User: The target is small ribosomal subunit protein bS6 from Planctomycetota.

Target sequence: MAERLYECMFLLDSGRYAQDPQGTEKIVQEILERCEAELVVSTPWQEGKLAYEIDGHRKGLHYLTYFKMDASQVTAFARICKLNEVVIRQLLLDHDEKLFSLLTQQVQPPESEESQEEPVAVGAGAEKSSTDDASSTEGDK

Starting nanobody, numbered sequentially along the chain: DVQLQASGGGSVQAGGSLRLSCVASQNISDFHNMGWYRQVPGSQRERVALIGYSNTRYAGSVEGRFTISRDNAKNSIYLQMNNLKPEDSAVYYCRAQSRYSYWGQGTQVTVSS

Backbone model:
Amino acid sequence: MAERLYECMFLLDSGRYAQDPQGTEKIVQEILERCEAELVVSTPWQEGKLAYEIDGHRKGLHYLTYFKMDASQVTAFARICKLNEVVIRQLLLDHDEKLFSLLTQQVQPPESEESQEEPVAVGAGAEKSSTDDASSTEGDK
Amino acid sequence: DVQLQASGGGSVQAGGSLRLSCVASQNISDFHNMGWYRQVPGSQRERVALIGYSNTRYAGSVEGRFTISRDNAKNSIYLQMNNLKPEDSAVYYCRAQSRYSYWGQGTQVTVSS
Repeated sequence: MAERLYECMFLLDSGRYAQDPQGTEKIVQEILERCEAELVVSTPWQEGKLAYEIDGHRKGLHYLTYFKMDASQVTAFARICKLNEVVIRQLLLDHDEKLFSLLTQQVQPPESEESQEEPVAVGAGAEKSSTDDASSTEGDK
Repeated sequence: DVQLQASGGGSVQAGGSLRLSCVASQNISDFHNMGWYRQVPGSQRERVALIGYSNTRYAGSVEGRFTISRDNAKNSIYLQMNNLKPEDSAVYYCRAQSRYSYWGQGTQVTVSS
């Protein structure tokens, strides 16, 4: 209901990420789960040395996420991030729908093949509609 | 490339039950979450149920009637739908999320009064 569209740039422990990328991404998802957020897209953005040591870290991985979350969860989100050992810092921004759509489209997966399309109800049974698969969606699911 | 195959839809009378299945082409433990969504023509796709690492979540309109579950050995998730109502009629899609979303083909659910 009061769901908003968020961008969050996480600064993550890059040593942990290097050792276990999937496990580190799991930690980010678990934070989102605790806040009842729905991830739209995520990607490692940039890794590099920090200008100054932050909480004992001299390097970090910037990890970009876009997600939907109820605005009432913003304070809890910040607290959970602050208490999480893998998250060094986070920057949370909300966006209107138009900008969010544009930004999420520009973050294209390097590993996402062209099969990341909208679904098509082809195996649902019924007929093949037929009519035009072309008119429903382009093989684009 | 991730493929998801949804099945189990059909026609049922109000008050009846159906169980949807979604089989993934890879280990479902590789996804951060999976879930079920539904859509009627002309409307936006609506989130129905999610199953994550430790939690499940449901839309308010289905809570108490629908149950999402996961079977890692079969690379599948399920949606048990009980006490179905005509407003539950829609095409149901499964989704798996890692960095990106992957969607299955839909399966039609039709509930008659």

All structures and outcomes here are computed predictions, with no assay behind them.

Evaluate how S54D+R99Q affects this binder compared with the starting sequence.

Model: It probably underperforms, and no reliable complex is predicted. In the starting binder, S54 in CDR2 makes a backbone hydrogen bond to target E33. R99 in CDR3 forms a salt bridge with target E25, hydrogen-bonds to Y17 and the S42 backbone, and rests against P44. Adding a negative charge and removing a positive one may both suit this acidic surface poorly, but their effects cannot be separated.

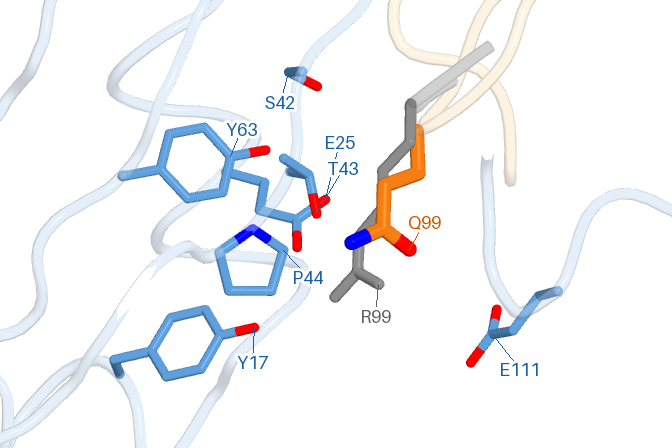
R99Q, overlaid on the earlier pose near target Y17, E25 and S42, with the old side chain gray, the new one orange and target residues blue. Each close-up shows one of several predicted models, with close polar atoms joined by dashes; the text goes by what most predictions agree on, which may be fewer bonds.

User: Does N33Q+S54R retain, exceed or fall short of the starting sequence's binding?

Model: It is predicted to exceed it. R54 keeps the backbone bond to target E33 and adds a salt bridge to E30 on the same helix. In CDR1, N33 only grazes target Q29, while the longer Q33 also brushes A37, E38 and L39. The new charge pair is a plausible contributor, though the pose shifts and neither substitution is tested alone. This variant becomes the parent sequence.

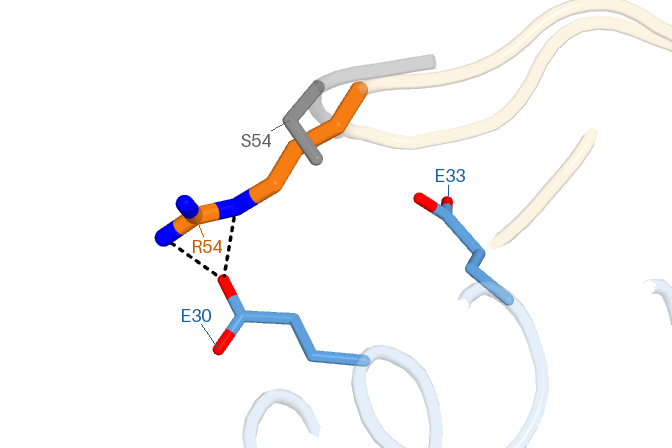
S54R beside target E30 and E33.

User: Is G52L+R99K expected to increase affinity?

Model: No, a large decrease is expected, with no dependable pose. G52 in CDR2 lies just within reach of target E33, where leucine may be too bulky. Lysine keeps R99's charge but lacks its flat, branched tip, which lies between target Y17 and E25. Either change could be responsible.

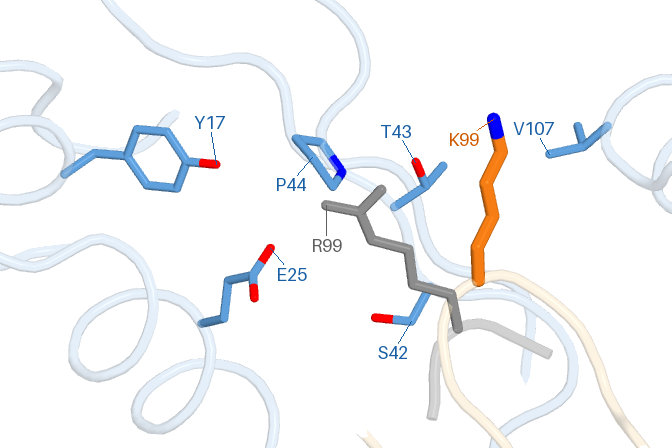
R99K near target Y17, E25, S42 and P44.

User: How does G52V compare with the parent sequence?

Model: It probably binds far more weakly, and its placement on the target is uncertain. With R99 intact, changing position 52 is enough to do the damage. Glycine hardly contacts target E33, so its value may lie in leaving room or permitting a particular loop shape.

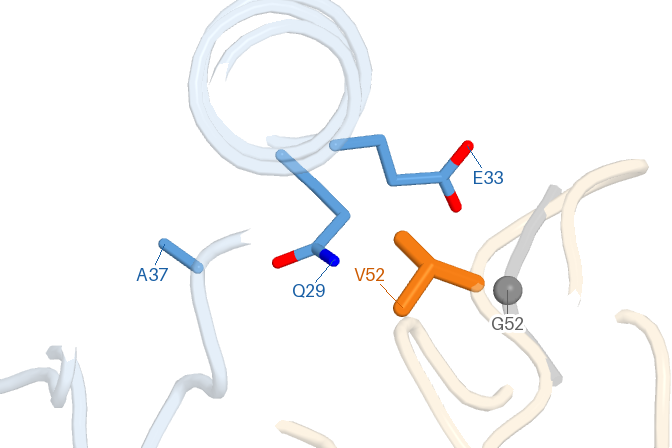
G52V, overlaid on the earlier pose near target Q29, E33 and A37.

User: Determine whether G52S retains, exceeds or falls short of the parent's binding.

Model: It is predicted to fall far short, again without a trustworthy pose. Serine is small and polar, so valine's greasiness cannot be the whole problem. Even a short side chain seems unwelcome here beside target E33.

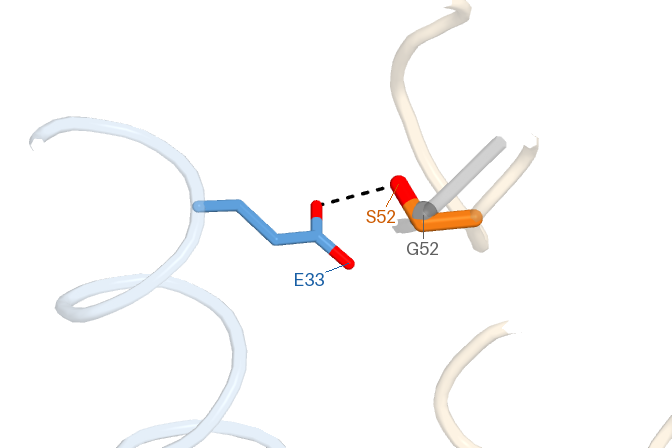
G52S next to target E33.

User: Is Y53M+S101N expected to raise affinity?

Model: No, a decrease is expected. Y53 in CDR2 lies across target helix residues K26, Q29 and E30. Methionine keeps the last two and the backbone bond to E33, but loses K26. In CDR3, N101 turns serine's faint contact with target V40 into a hydrogen bond to its backbone. Losing the broad ring may outweigh that gain, though the pair leaves this unresolved.

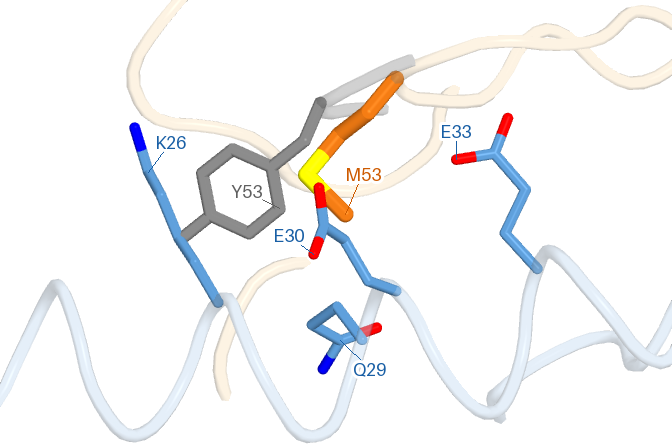
Y53M against target K26, Q29, E30 and E33.

User: Evaluate R99L against the parent sequence.

Model: It probably performs far worse, and no convincing complex emerges. Leucine can offer neither the salt bridge to target E25 nor the hydrogen bond to Y17. This single substitution suggests that a hydrophobic side chain cannot replace arginine's long, charged reach.

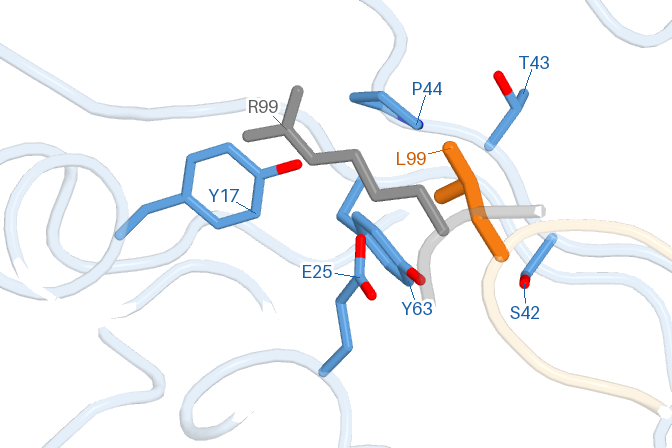
R99L near target Y17, E25, S42 and P44.

User: Does S98T retain, exceed or fall short of the parent's binding?

Model: It exceeds it in the prediction and is carried forward. Serine and threonine both only skim target L39 and S42, so the contacts do not explain the gain. The pose shifts, and threonine's branched side chain might favor an extended CDR3 backbone alongside the target strand.

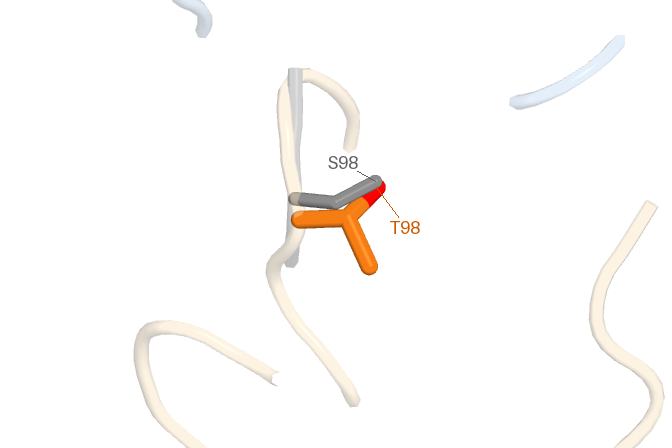
S98T, with no target residue close enough to be drawn.

User: Should R57Y increase affinity?

Model: No, a decrease is predicted. R57 in CDR2 rests on target loop residue E36 and hydrogen-bonds to its backbone. Tyrosine finds no stable contact, and the binder shifts. Its large, rigid ring may fit this edge poorly.

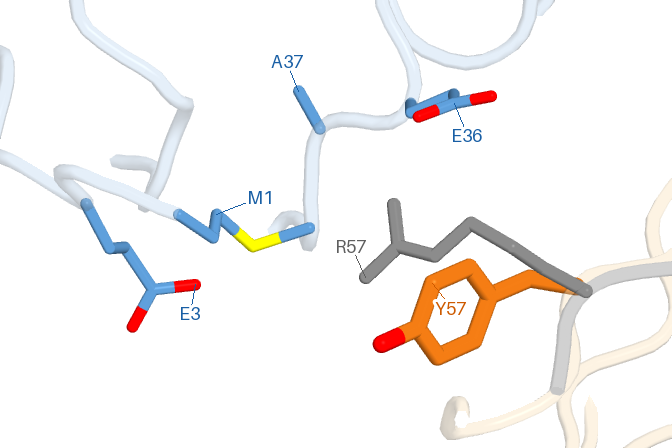
R57Y near target E3, E36 and A37.

User: Evaluate how Q97N affects the binder.

Model: It probably outperforms the parent sequence, and replaces it. The shorter CDR3 amide still touches target L39 and hydrogen-bonds to the V40 backbone, while giving up packing on V40. As the pose adjusts, binder Q33 gains hydrogen bonds to the backbones of target A37 and L39. These may outweigh the losses: binder H32 leaves target E25, Y53 leaves Q29, and R99 loses its bond to Y17.

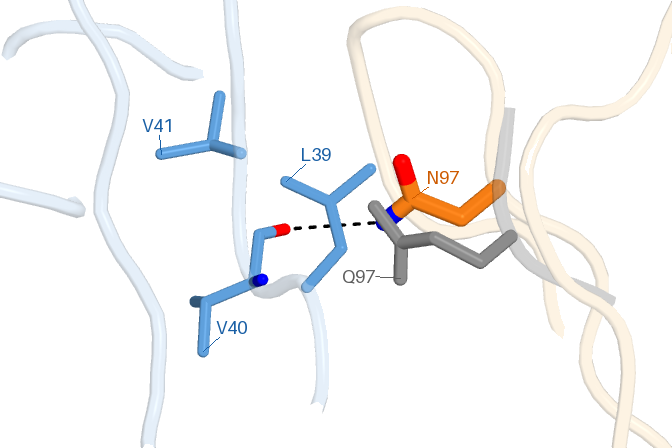
Q97N alongside target L39, V40 and V41.

User: Determine whether G52H retains, exceeds or falls short of the parent's binding.

Model: It falls far short in the prediction. Histidine does make contacts that glycine lacks, packing on target Q29 and E33 and hydrogen-bonding to E33. The binder moves, however, and despite some other new contacts, its H32 loses target Q29 and L39 and its R47 loses the salt bridge to E3. A side chain at 52 seems to disturb the wider fit.

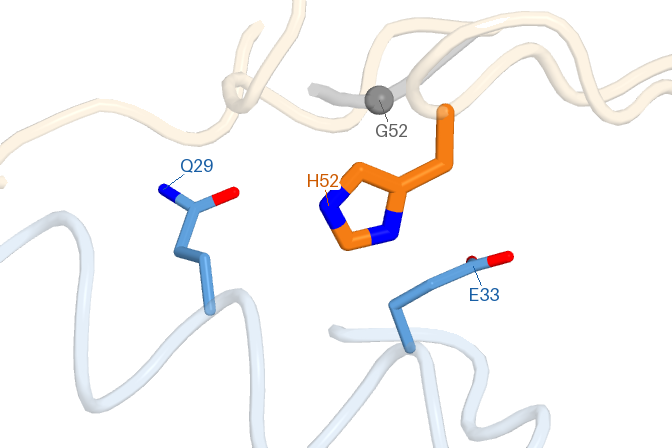
G52H beside target Q29 and E33.

User: Is R57H expected to increase affinity?

Model: No, little change is expected, and the parent sequence stays. Arginine here has a salt bridge to target E3 and a hydrogen bond to the E36 backbone, whereas histidine merely grazes E36 in a shifted pose. Those bonds therefore look dispensable, and tyrosine's cost may owe more to its size.

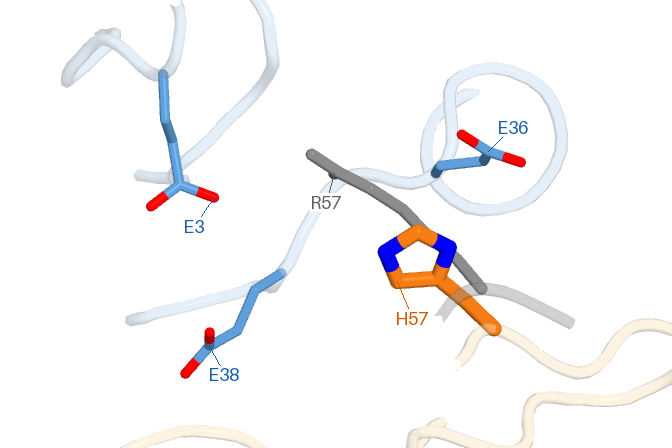
R57H near target E3, E36 and E38.

User: How does Q33H compare with the parent sequence?

Model: It probably does far worse, with no reliable binding pose. Binder Q33 hydrogen-bonds to the backbones of target A37 and L39. Its flexible amide can donate and accept at once, in a geometry that the shorter, stiffer histidine probably cannot match.

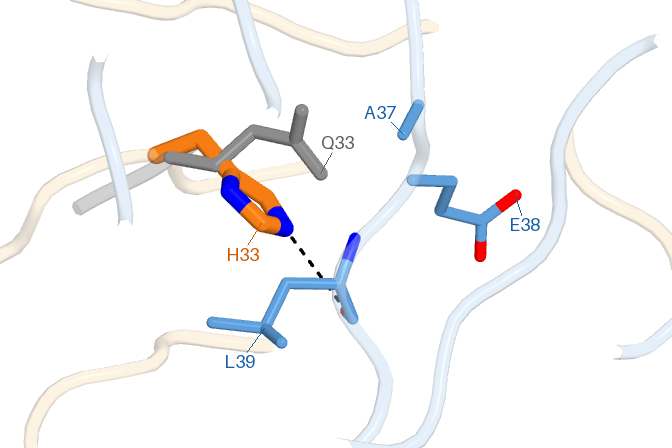
Q33H near target A37, E38 and L39.

User: Does Y100G retain, exceed or fall short of the parent's binding?

Model: It is predicted to roughly retain it, and is not adopted. The CDR3 tyrosine packs on target V41, Q108 and P109, which glycine scarcely reaches. In the shifted pose, binder F31 settles on target E25, K26 and Q29, while H32 and R95 lose contacts. The new packing may compensate, or the tyrosine may simply contribute little.

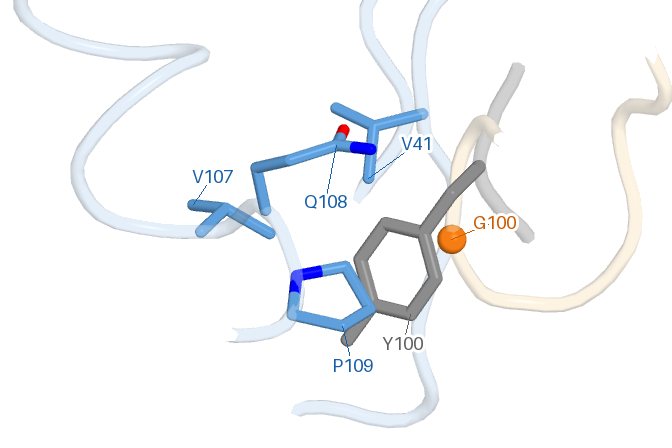
Y100G near target V41, Q108 and P109.

User: Is H32F expected to increase affinity?

Model: Yes, an increase is expected, and F32 is kept. Histidine in CDR1 packs on target Q29 and L39, and phenylalanine extends this to L32 and E33. A larger, nonpolar ring plausibly suits the two leucines where helix meets strand. The pose also shifts, letting binder Y53 pack on and hydrogen-bond to target Q29.

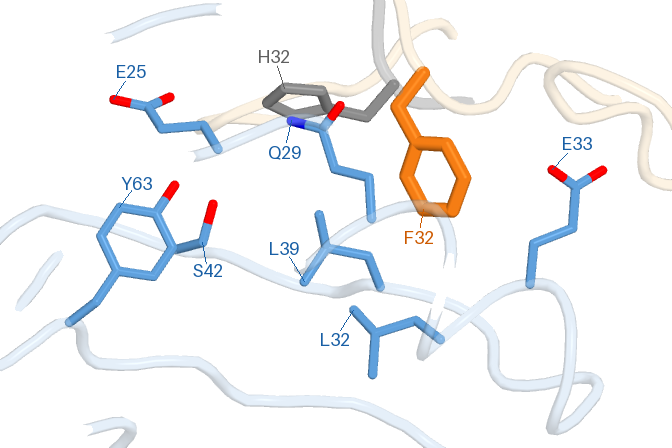
H32F among target Q29, L32, E33 and L39.

User: Evaluate R57D+R95K against the parent sequence.

Model: It probably underperforms by a wide margin. D57 gives up arginine's hold on target E36 and puts a like charge beside it. K95 in CDR3 keeps the salt bridge to target E38 but loses the hydrogen bond to the L39 backbone. With the shift in pose, binder T98 also loses a backbone bond to target S42, and Y53 its packing on Q29. Repulsion and lost hydrogen bonds could both contribute.

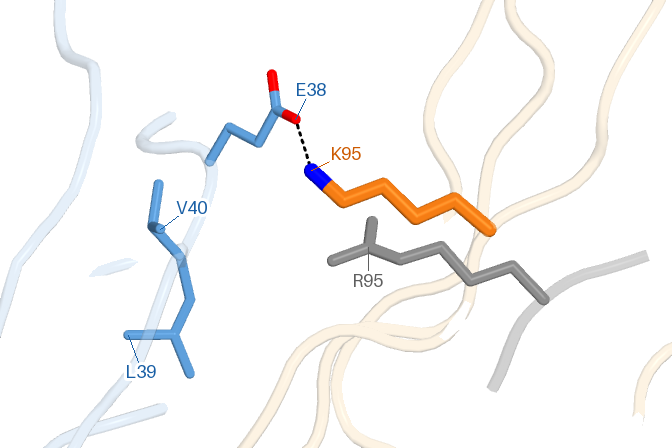
R95K near target E38, L39 and V40.

User: Determine whether N55M retains, exceeds or falls short of the parent's binding.

Model: It is predicted to exceed it and becomes the parent sequence. This CDR2 position keeps its backbone bond and packing with target E33, and methionine also reaches E36, perhaps lying along the nonpolar stems of both glutamates. As the pose adjusts, binder Y53 trades packing on target Q29 for E33, while F32 loses packing on E33 and N97 on L39.

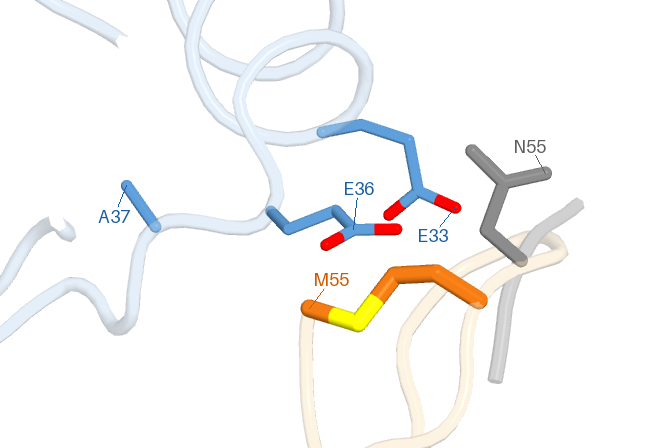
N55M beside target E33, E36 and A37.

User: Which design is best overall, and what does this target want from a binder?

Model: The best carries H32F+N33Q+S54R+N55M+Q97N+S98T. It is predicted to bind far better than the start, with a confidently modelled interface.

Final sequence: DVQLQASGGGSVQAGGSLRLSCVASQNISDFFQMGWYRQVPGSQRERVALIGYRMTRYAGSVEGRFTISRDNAKNSIYLQMNNLKPEDSAVYYCRANTRYSYWGQGTQVTVSS

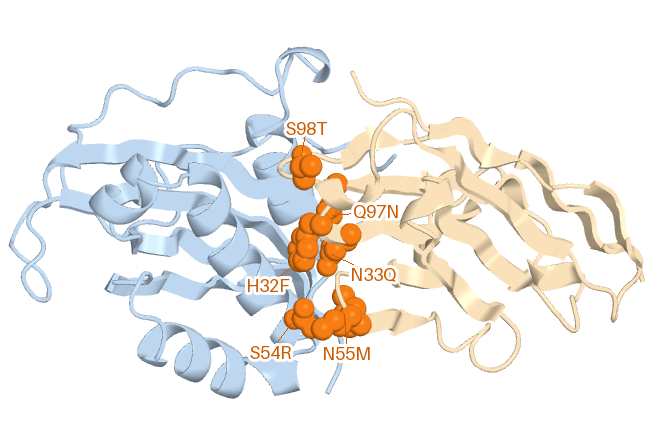
The final complex, with the target pale blue, the binder pale orange and side chains that differ from the start as orange spheres.

The predictions favor positive charges facing the target's glutamates: binder R99 at E25, R54 at E30, R95 at E38, and framework R47 at E3 and E38. Of these, only R99 is tested alone, and R47 is never varied.

They also favor amides that reach the target's exposed backbone, with binder Q33 bonding to A37 and L39, and N97 to L39, next to threonine at 98. For packing, they favor binder F32 on target L32 and L39, M55 across E33 and E36, and probably Y53 along the helix.

Binder position 52 is best left as glycine, while 57 tolerates histidine and 100 tolerates glycine. The predictions argue against leucine at 99, histidine at 33, tyrosine at 57 and, less certainly, acidic residues at 54 or 57 facing this already acidic surface.